Nanobody variants against a GAF domain

An arginine on a strand of the target stands out in a site otherwise rich in acidic and hydrophobic side chains. The target is a GAF domain-containing protein from Actinomycetota, and the binder is a nanobody. Every structure and binding outcome here is predicted by computation, and none is measured.

Target sequence: MLGLRRKRKDDVDAQVVLENLQRLEAVNATHLIGSEPRPEFDDLAEKASDALRAPMAFLSIVTADRTHLVGAAGLDGELEEVRQVACEESYCQHVVAFDDVLVVDNALADSLVADHPATADGVRAYLGVPIRKNGHTIGSFCVVDRKPRRWTDRNLATLEALAAQVTEAIG

Starting nanobody: QVQLVESGGGLVQVGGSLRLSCVVSGSIYSSLIMGWYRQAPGKRREMVADISYRGYPQYAGSVKGRFTISRDNAKKTSYLQMNNVKPEDTGVYYCRLLRLNSYWGQGTQVTVSS

Numbering runs sequentially along each chain, and that arginine is Arg66. Each variant carries mutations in the nanobody and is compared with the parent sequence, the best design up to that point.

Q: What does L98I do in CDR3?

A: It is predicted to boost binding, and Ile98 is carried forward. Both leucine and isoleucine rest against the target's Val82, so the contacts do not explain the gain. Isoleucine branches closer to the backbone and may simply fit better.

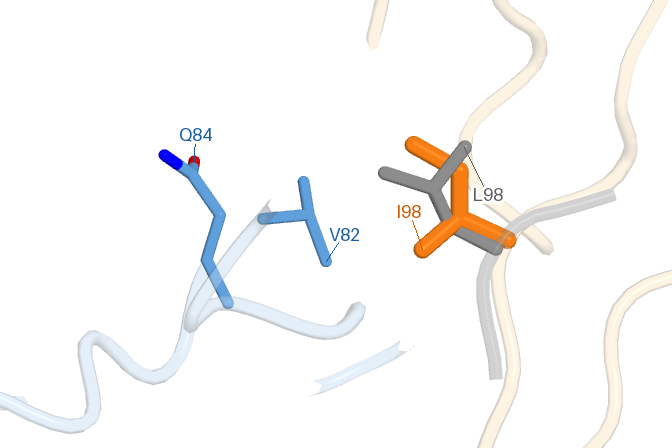
L98I beside the target's Val82 and Gln84, with the old side chain gray, the new one orange and target residues blue. Only one of the repeated predictions is pictured each time, with dashes for its possible hydrogen bonds; a bond that most other predictions lack is treated as absent in the text.

Q: What about I98Y at the same position?

A: The variant is far less likely to bind, by the model, and Ile98 stays. No reliable pose emerges. The space beside the target's Val82 probably suits an aliphatic side chain better than a long ring with a polar tip.

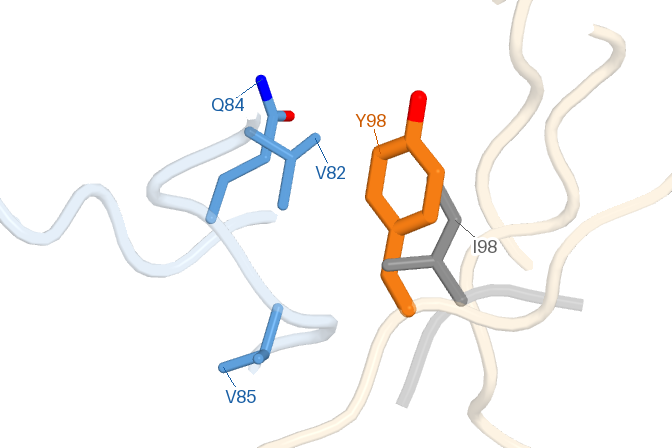
I98Y with the target's Val82, Gln84 and Val85.

Q: How does I33P in CDR1 fare?

A: Predicted affinity is much lower, so the parent sequence stands. Ile33 lies against the target's Arg66, Val85 and Ala86, whereas the proline variant cannot be placed with confidence. Proline may both shrink this hydrophobic contact and distort the backbone.

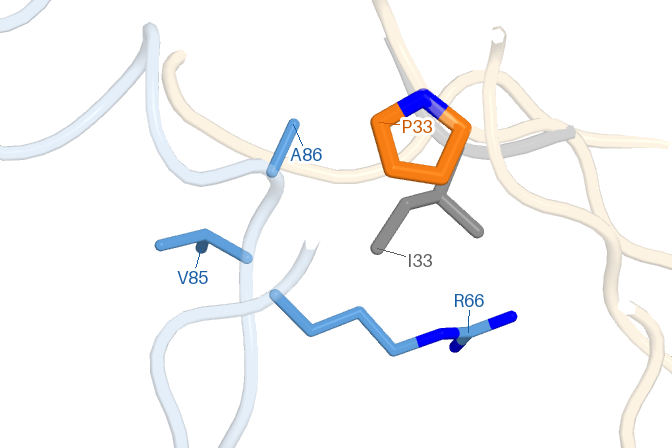
I33P overlaid on the parent's pose, with the target's Arg66, Val85 and Ala86.

Q: What follows from L100W in CDR3?

A: Predicted affinity is higher, and Trp100 joins the parent sequence. Leu100 touches the target's Leu79 and Asp121. Tryptophan keeps Leu79, reaches Phe58, Leu69, Leu75 and Val85, and hydrogen-bonds to the backbone of Glu89. Its large ring seems to fill a hydrophobic pocket that leucine only enters.

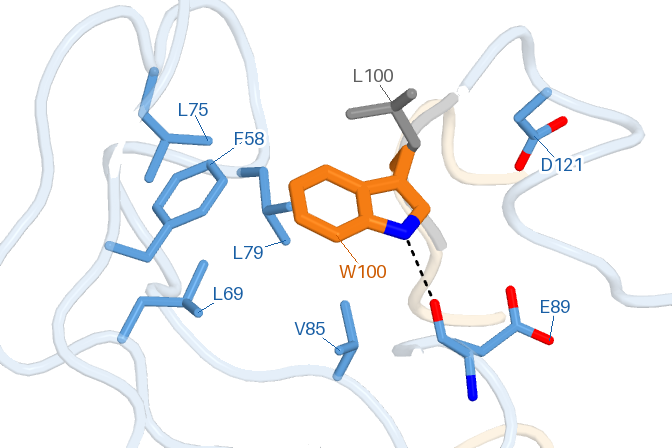
L100W among the target's Phe58, Leu69, Leu75, Leu79, Val85, Glu89 and Asp121.

Q: What is the effect of D50E in CDR2?

A: It is predicted to diminish binding sharply and is dropped. Asp50 forms a salt bridge with the target's Arg66, but glutamate yields no dependable pose. Since the charge is unchanged, the extra methylene probably misplaces the carboxylate or crowds the interface.

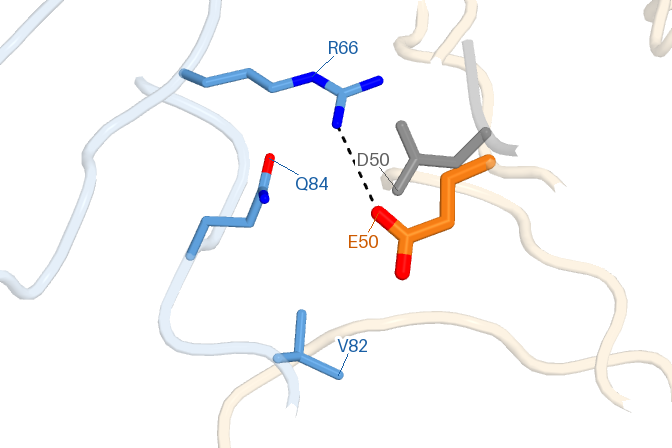
D50E with the target's Arg66, Val82 and Gln84.

Q: How does S102N in CDR3 compare?

A: It is predicted to be harmful, and Ser102 remains. Serine only grazes the target's Glu78, and asparagine grazes Glu78 and Leu79. The binder's Arg99 even gains a salt bridge with the target's Glu89, so the contacts leave the decline unexplained.

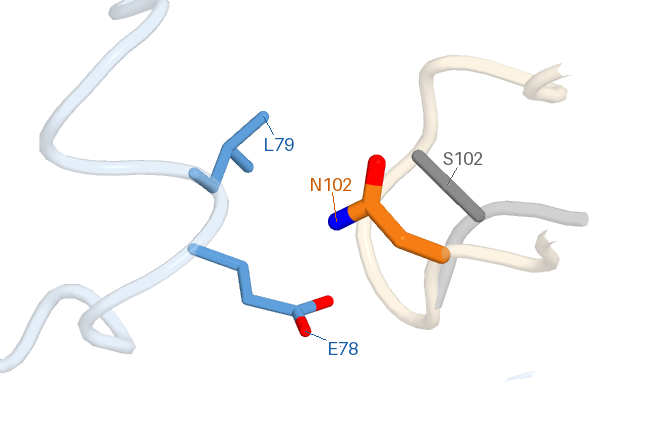
S102N near the target's Glu78 and Leu79.

Q: What happens with S52Y and R54H together in CDR2?

A: The pair is predicted to be very harmful, and neither is kept. In the parent sequence, Ser52 hydrogen-bonds to the target's Asp65, while Arg54 bonds to Gln15 and forms salt bridges with Glu19 and Glu88. The variant has no convincing pose. Tyrosine's bulk, histidine's shorter reach and weaker charge, or both could be responsible.

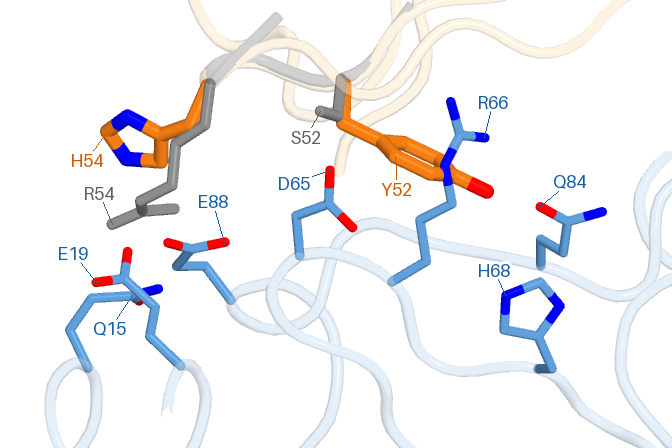
S52Y and R54H overlaid on the parent's pose, with target residues including Gln15, Glu19, Asp65 and Glu88.

Q: What does L32M do in CDR1?

A: Predicted affinity is about the same, and the parent sequence keeps Leu32. Leucine leans on the target's Glu89, and methionine only brushes it. Neither complements the charge, which may be why the exchange matters little.

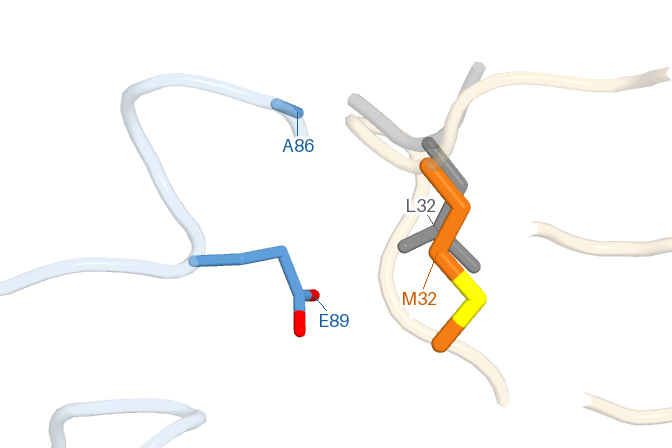
L32M near the target's Ala86 and Glu89.

Q: How do S31I in CDR1 and P57D and Q58E in CDR2 fare together?

A: They are predicted to diminish binding greatly and are discarded. Ile31 touches the target's Glu88 as serine does, and position 57 stays at the fringe of Arg66. Glu58 trades glutamine's hydrogen bond to the target's Gln84 for a salt bridge with Arg66. Added negative charge may be unwelcome near this acidic surface, but no single mutation can be blamed.

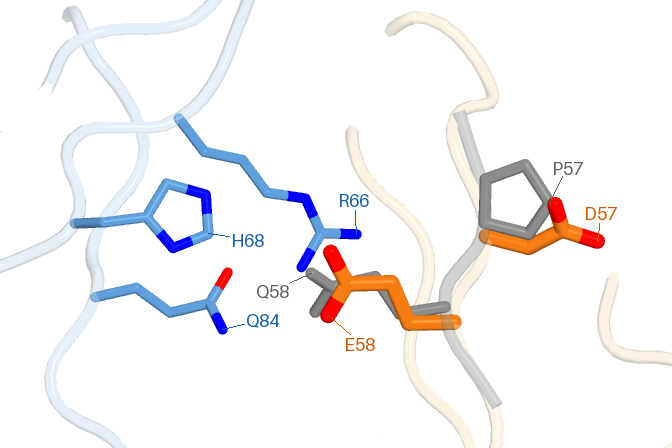
P57D and Q58E with the target's Arg66, His68 and Gln84.

Q: What about D50W in CDR2?

A: By the model, this variant is much less likely to bind, so Asp50 stays. No trustworthy pose is found. Tryptophan cannot form aspartate's salt bridge with the target's Arg66, and it is probably too bulky here.

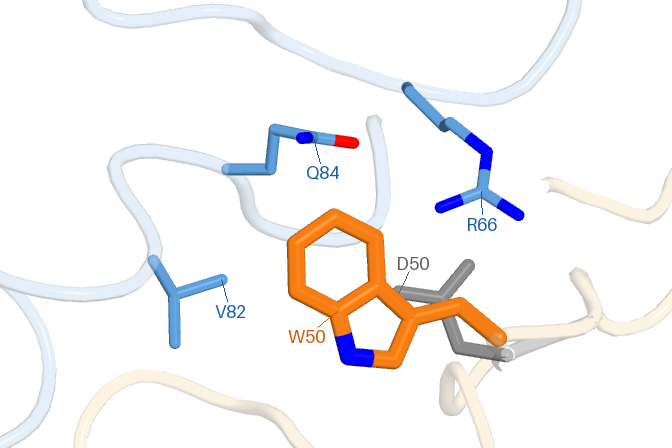
D50W overlaid on the parent's pose, with the target's Arg66, Val82 and Gln84.

Q: What follows from Y56T in CDR2 with R99G in CDR3?

A: The pair is predicted to be helpful, and both are carried forward. Tyr56 lies against the target's Asp65, whereas threonine hydrogen-bonds to it and keeps the backbone bond to Arg66. Gly99 gives up arginine's salt bridge with the target's Asp121, and the binder's Asn101 now hydrogen-bonds to that residue. The binder's Ser31 also gains a bond to the target's Glu89, while Trp100 slips away from Leu75. Glycine may let CDR3 settle differently, though the two mutations cannot be separated.

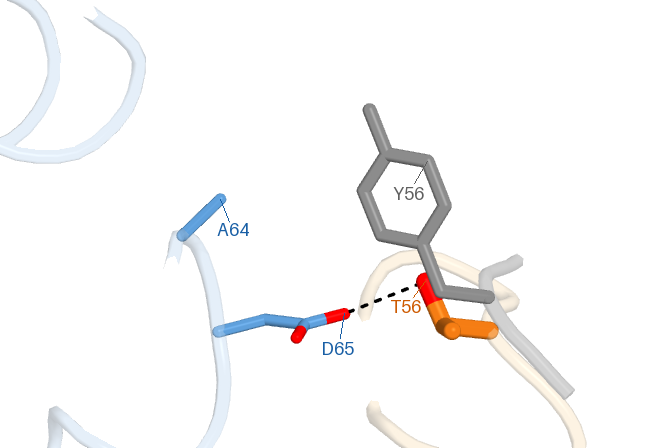
Y56T beside the target's Ala64 and Asp65.

Q: What is the effect of Y29F and S31L in CDR1 with Y53T in CDR2?

A: The set is predicted to be harmless but no help, and the parent sequence stands. Phe29 loses tyrosine's contacts with the target's Pro117 and Ala120, and Leu31 meets Pro117 in place of Glu88 and Glu89. Thr53 hydrogen-bonds to the target's Glu88, where tyrosine has no lasting partner. Gains and losses seem to cancel.

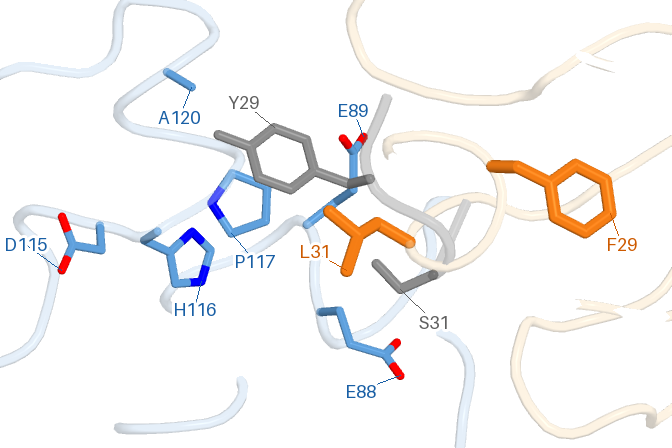
Y29F and S31L with target residues including Glu88, Glu89, Pro117 and Ala120.

Q: And Y29F and L32K in CDR1 with Y53V in CDR2?

A: This variant is more likely to bind, by the model, and becomes the parent sequence. Lys32 replaces leucine's simple contact with the target's Glu89 by salt bridges to Glu89 and Asp121. Val53 settles against the target's Glu88, and as Phe29 again lets go of Pro117, the binder's Ser31 takes over there. Lysine's charge is a plausible source of the gain, but it is not tested alone.

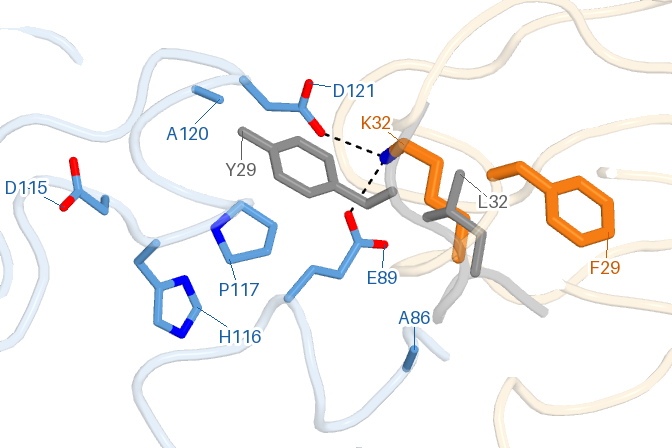
L32K and Y29F with target residues including Glu89, Pro117, Ala120 and Asp121.

Q: How does Q58N in CDR2 compare?

A: Predicted binding is essentially unchanged, and Gln58 remains. Glutamine rests on the target's Arg66, while the shorter asparagine only skims Arg66 and Gln84. That contact appears to contribute little.

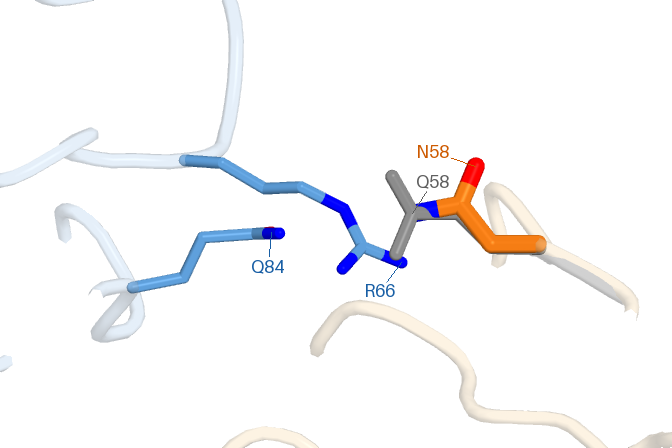
Q58N with the target's Arg66 and Gln84.

Q: What does D50Q do in CDR2?

A: Predicted affinity is lower, and Asp50 is retained. Glutamine exchanges the salt bridge with the target's Arg66 for a hydrogen bond to Gln84. Taken with the glutamate and tryptophan variants, this suggests that the position needs a side chain both short and acidic.

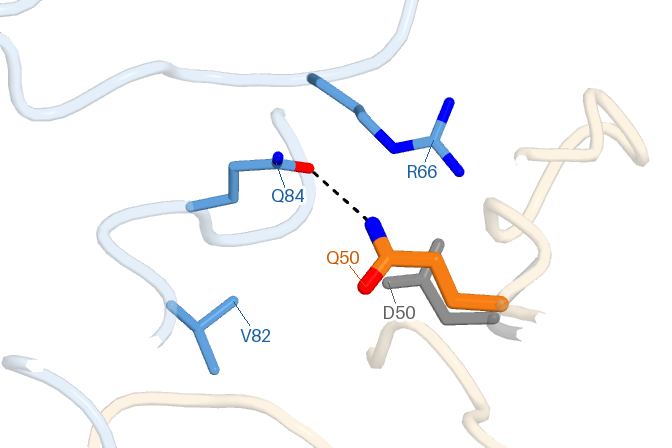
D50Q with the target's Arg66, Val82 and Gln84.

Q: What happens with K32L, T56Y and N101G, one in each CDR?

A: Together they are predicted to diminish binding, and none is kept. Leu32 loses the salt bridges to the target's Glu89 and Asp121, Tyr56 loses the hydrogen bond to Asp65, and Gly101 loses the bond to Asp121's backbone. New bonds from the binder's Arg96 and Ser102 to the target's Glu78 apparently do not compensate. Each mutation's share is unknown.

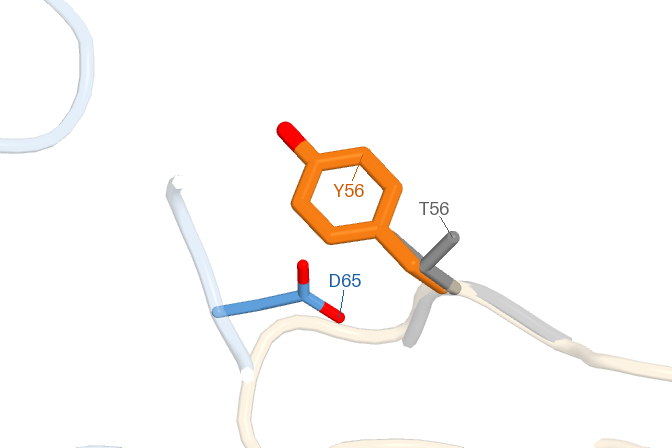
T56Y beside the target's Asp65.

Q: How do I33D in CDR1 and P57V in CDR2 fare?

A: Predicted affinity is far lower, so the parent sequence stands. Asp33 gains a salt bridge with the target's Arg66 and still touches Ala86, but loses isoleucine's contacts with Gln84 and Val85. Val57 loses proline's faint touch on Arg66. Burying a charge at position 33 may be costly, although removing the proline could also matter.

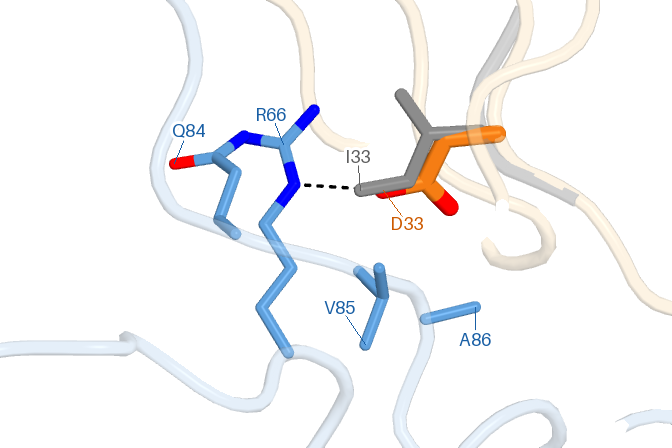
I33D with the target's Arg66, Gln84, Val85 and Ala86.

Q: What is the effect of I51F in CDR2?

A: It is predicted to be harmful, and Ile51 stays. Either side chain scarcely reaches the target's Arg66, but nearby the binder's Val53 loses the target's Glu88, and Arg54 and Thr56 lose Asp65. The larger ring may displace CDR2, outweighing new contacts with the target's Glu78 and Glu89.

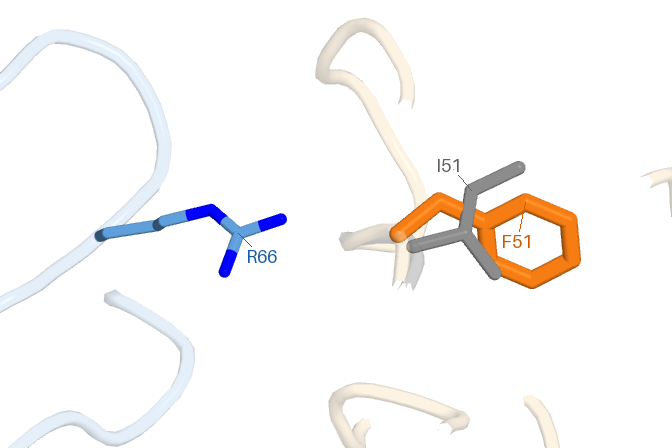
I51F near the target's Arg66.

The best design overall carries Y29F, L32K, Y53V, Y56T, L98I, R99G and L100W. Its predicted affinity is much higher than that of the starting nanobody, and its interface is modelled with confidence.

Final nanobody: QVQLVESGGGLVQVGGSLRLSCVVSGSIFSSKIMGWYRQAPGKRREMVADISVRGTPQYAGSVKGRFTISRDNAKKTSYLQMNNVKPEDTGVYYCRLIGWNSYWGQGTQVTVSS

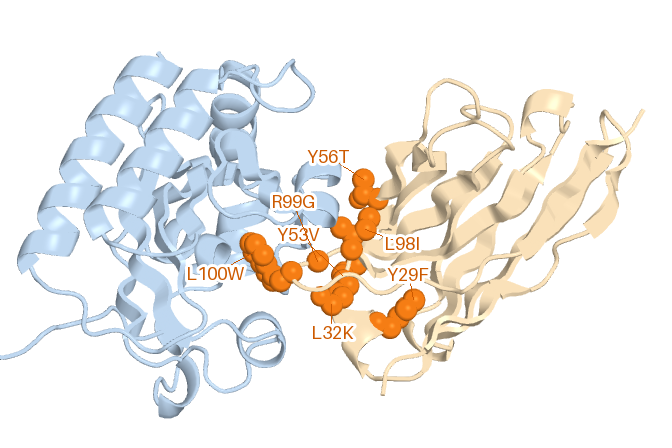
The final complex, with the target pale blue, the binder pale orange and side chains that differ from the start as orange spheres.

For this target, the predictions favor a short acid at binder position 50, paired with the target's Arg66. They favor tryptophan at 100, among the target's Phe58, Leu69, Leu79 and Val85, and isoleucine at 98 and 33, against Val82 and the strand around Val85 respectively.

They also favor positive or hydrogen-bonding partners for the target's acids, though this evidence comes from combined mutations. The binder's Lys32 meets the target's Glu89 and Asp121, Arg54 meets Glu19, Ser52 and Thr56 meet Asp65, and Asn101 meets Asp121. The binder's Arg96 and Trp104, never varied, hold the target's Glu78.

The predictions argue against longer side chains at binder position 50, aromatic rings at 51 and 98, proline at 33 and asparagine at 102. Extra acids around the target's Arg66 also look risky, since both variants that add them fare much worse despite a new salt bridge.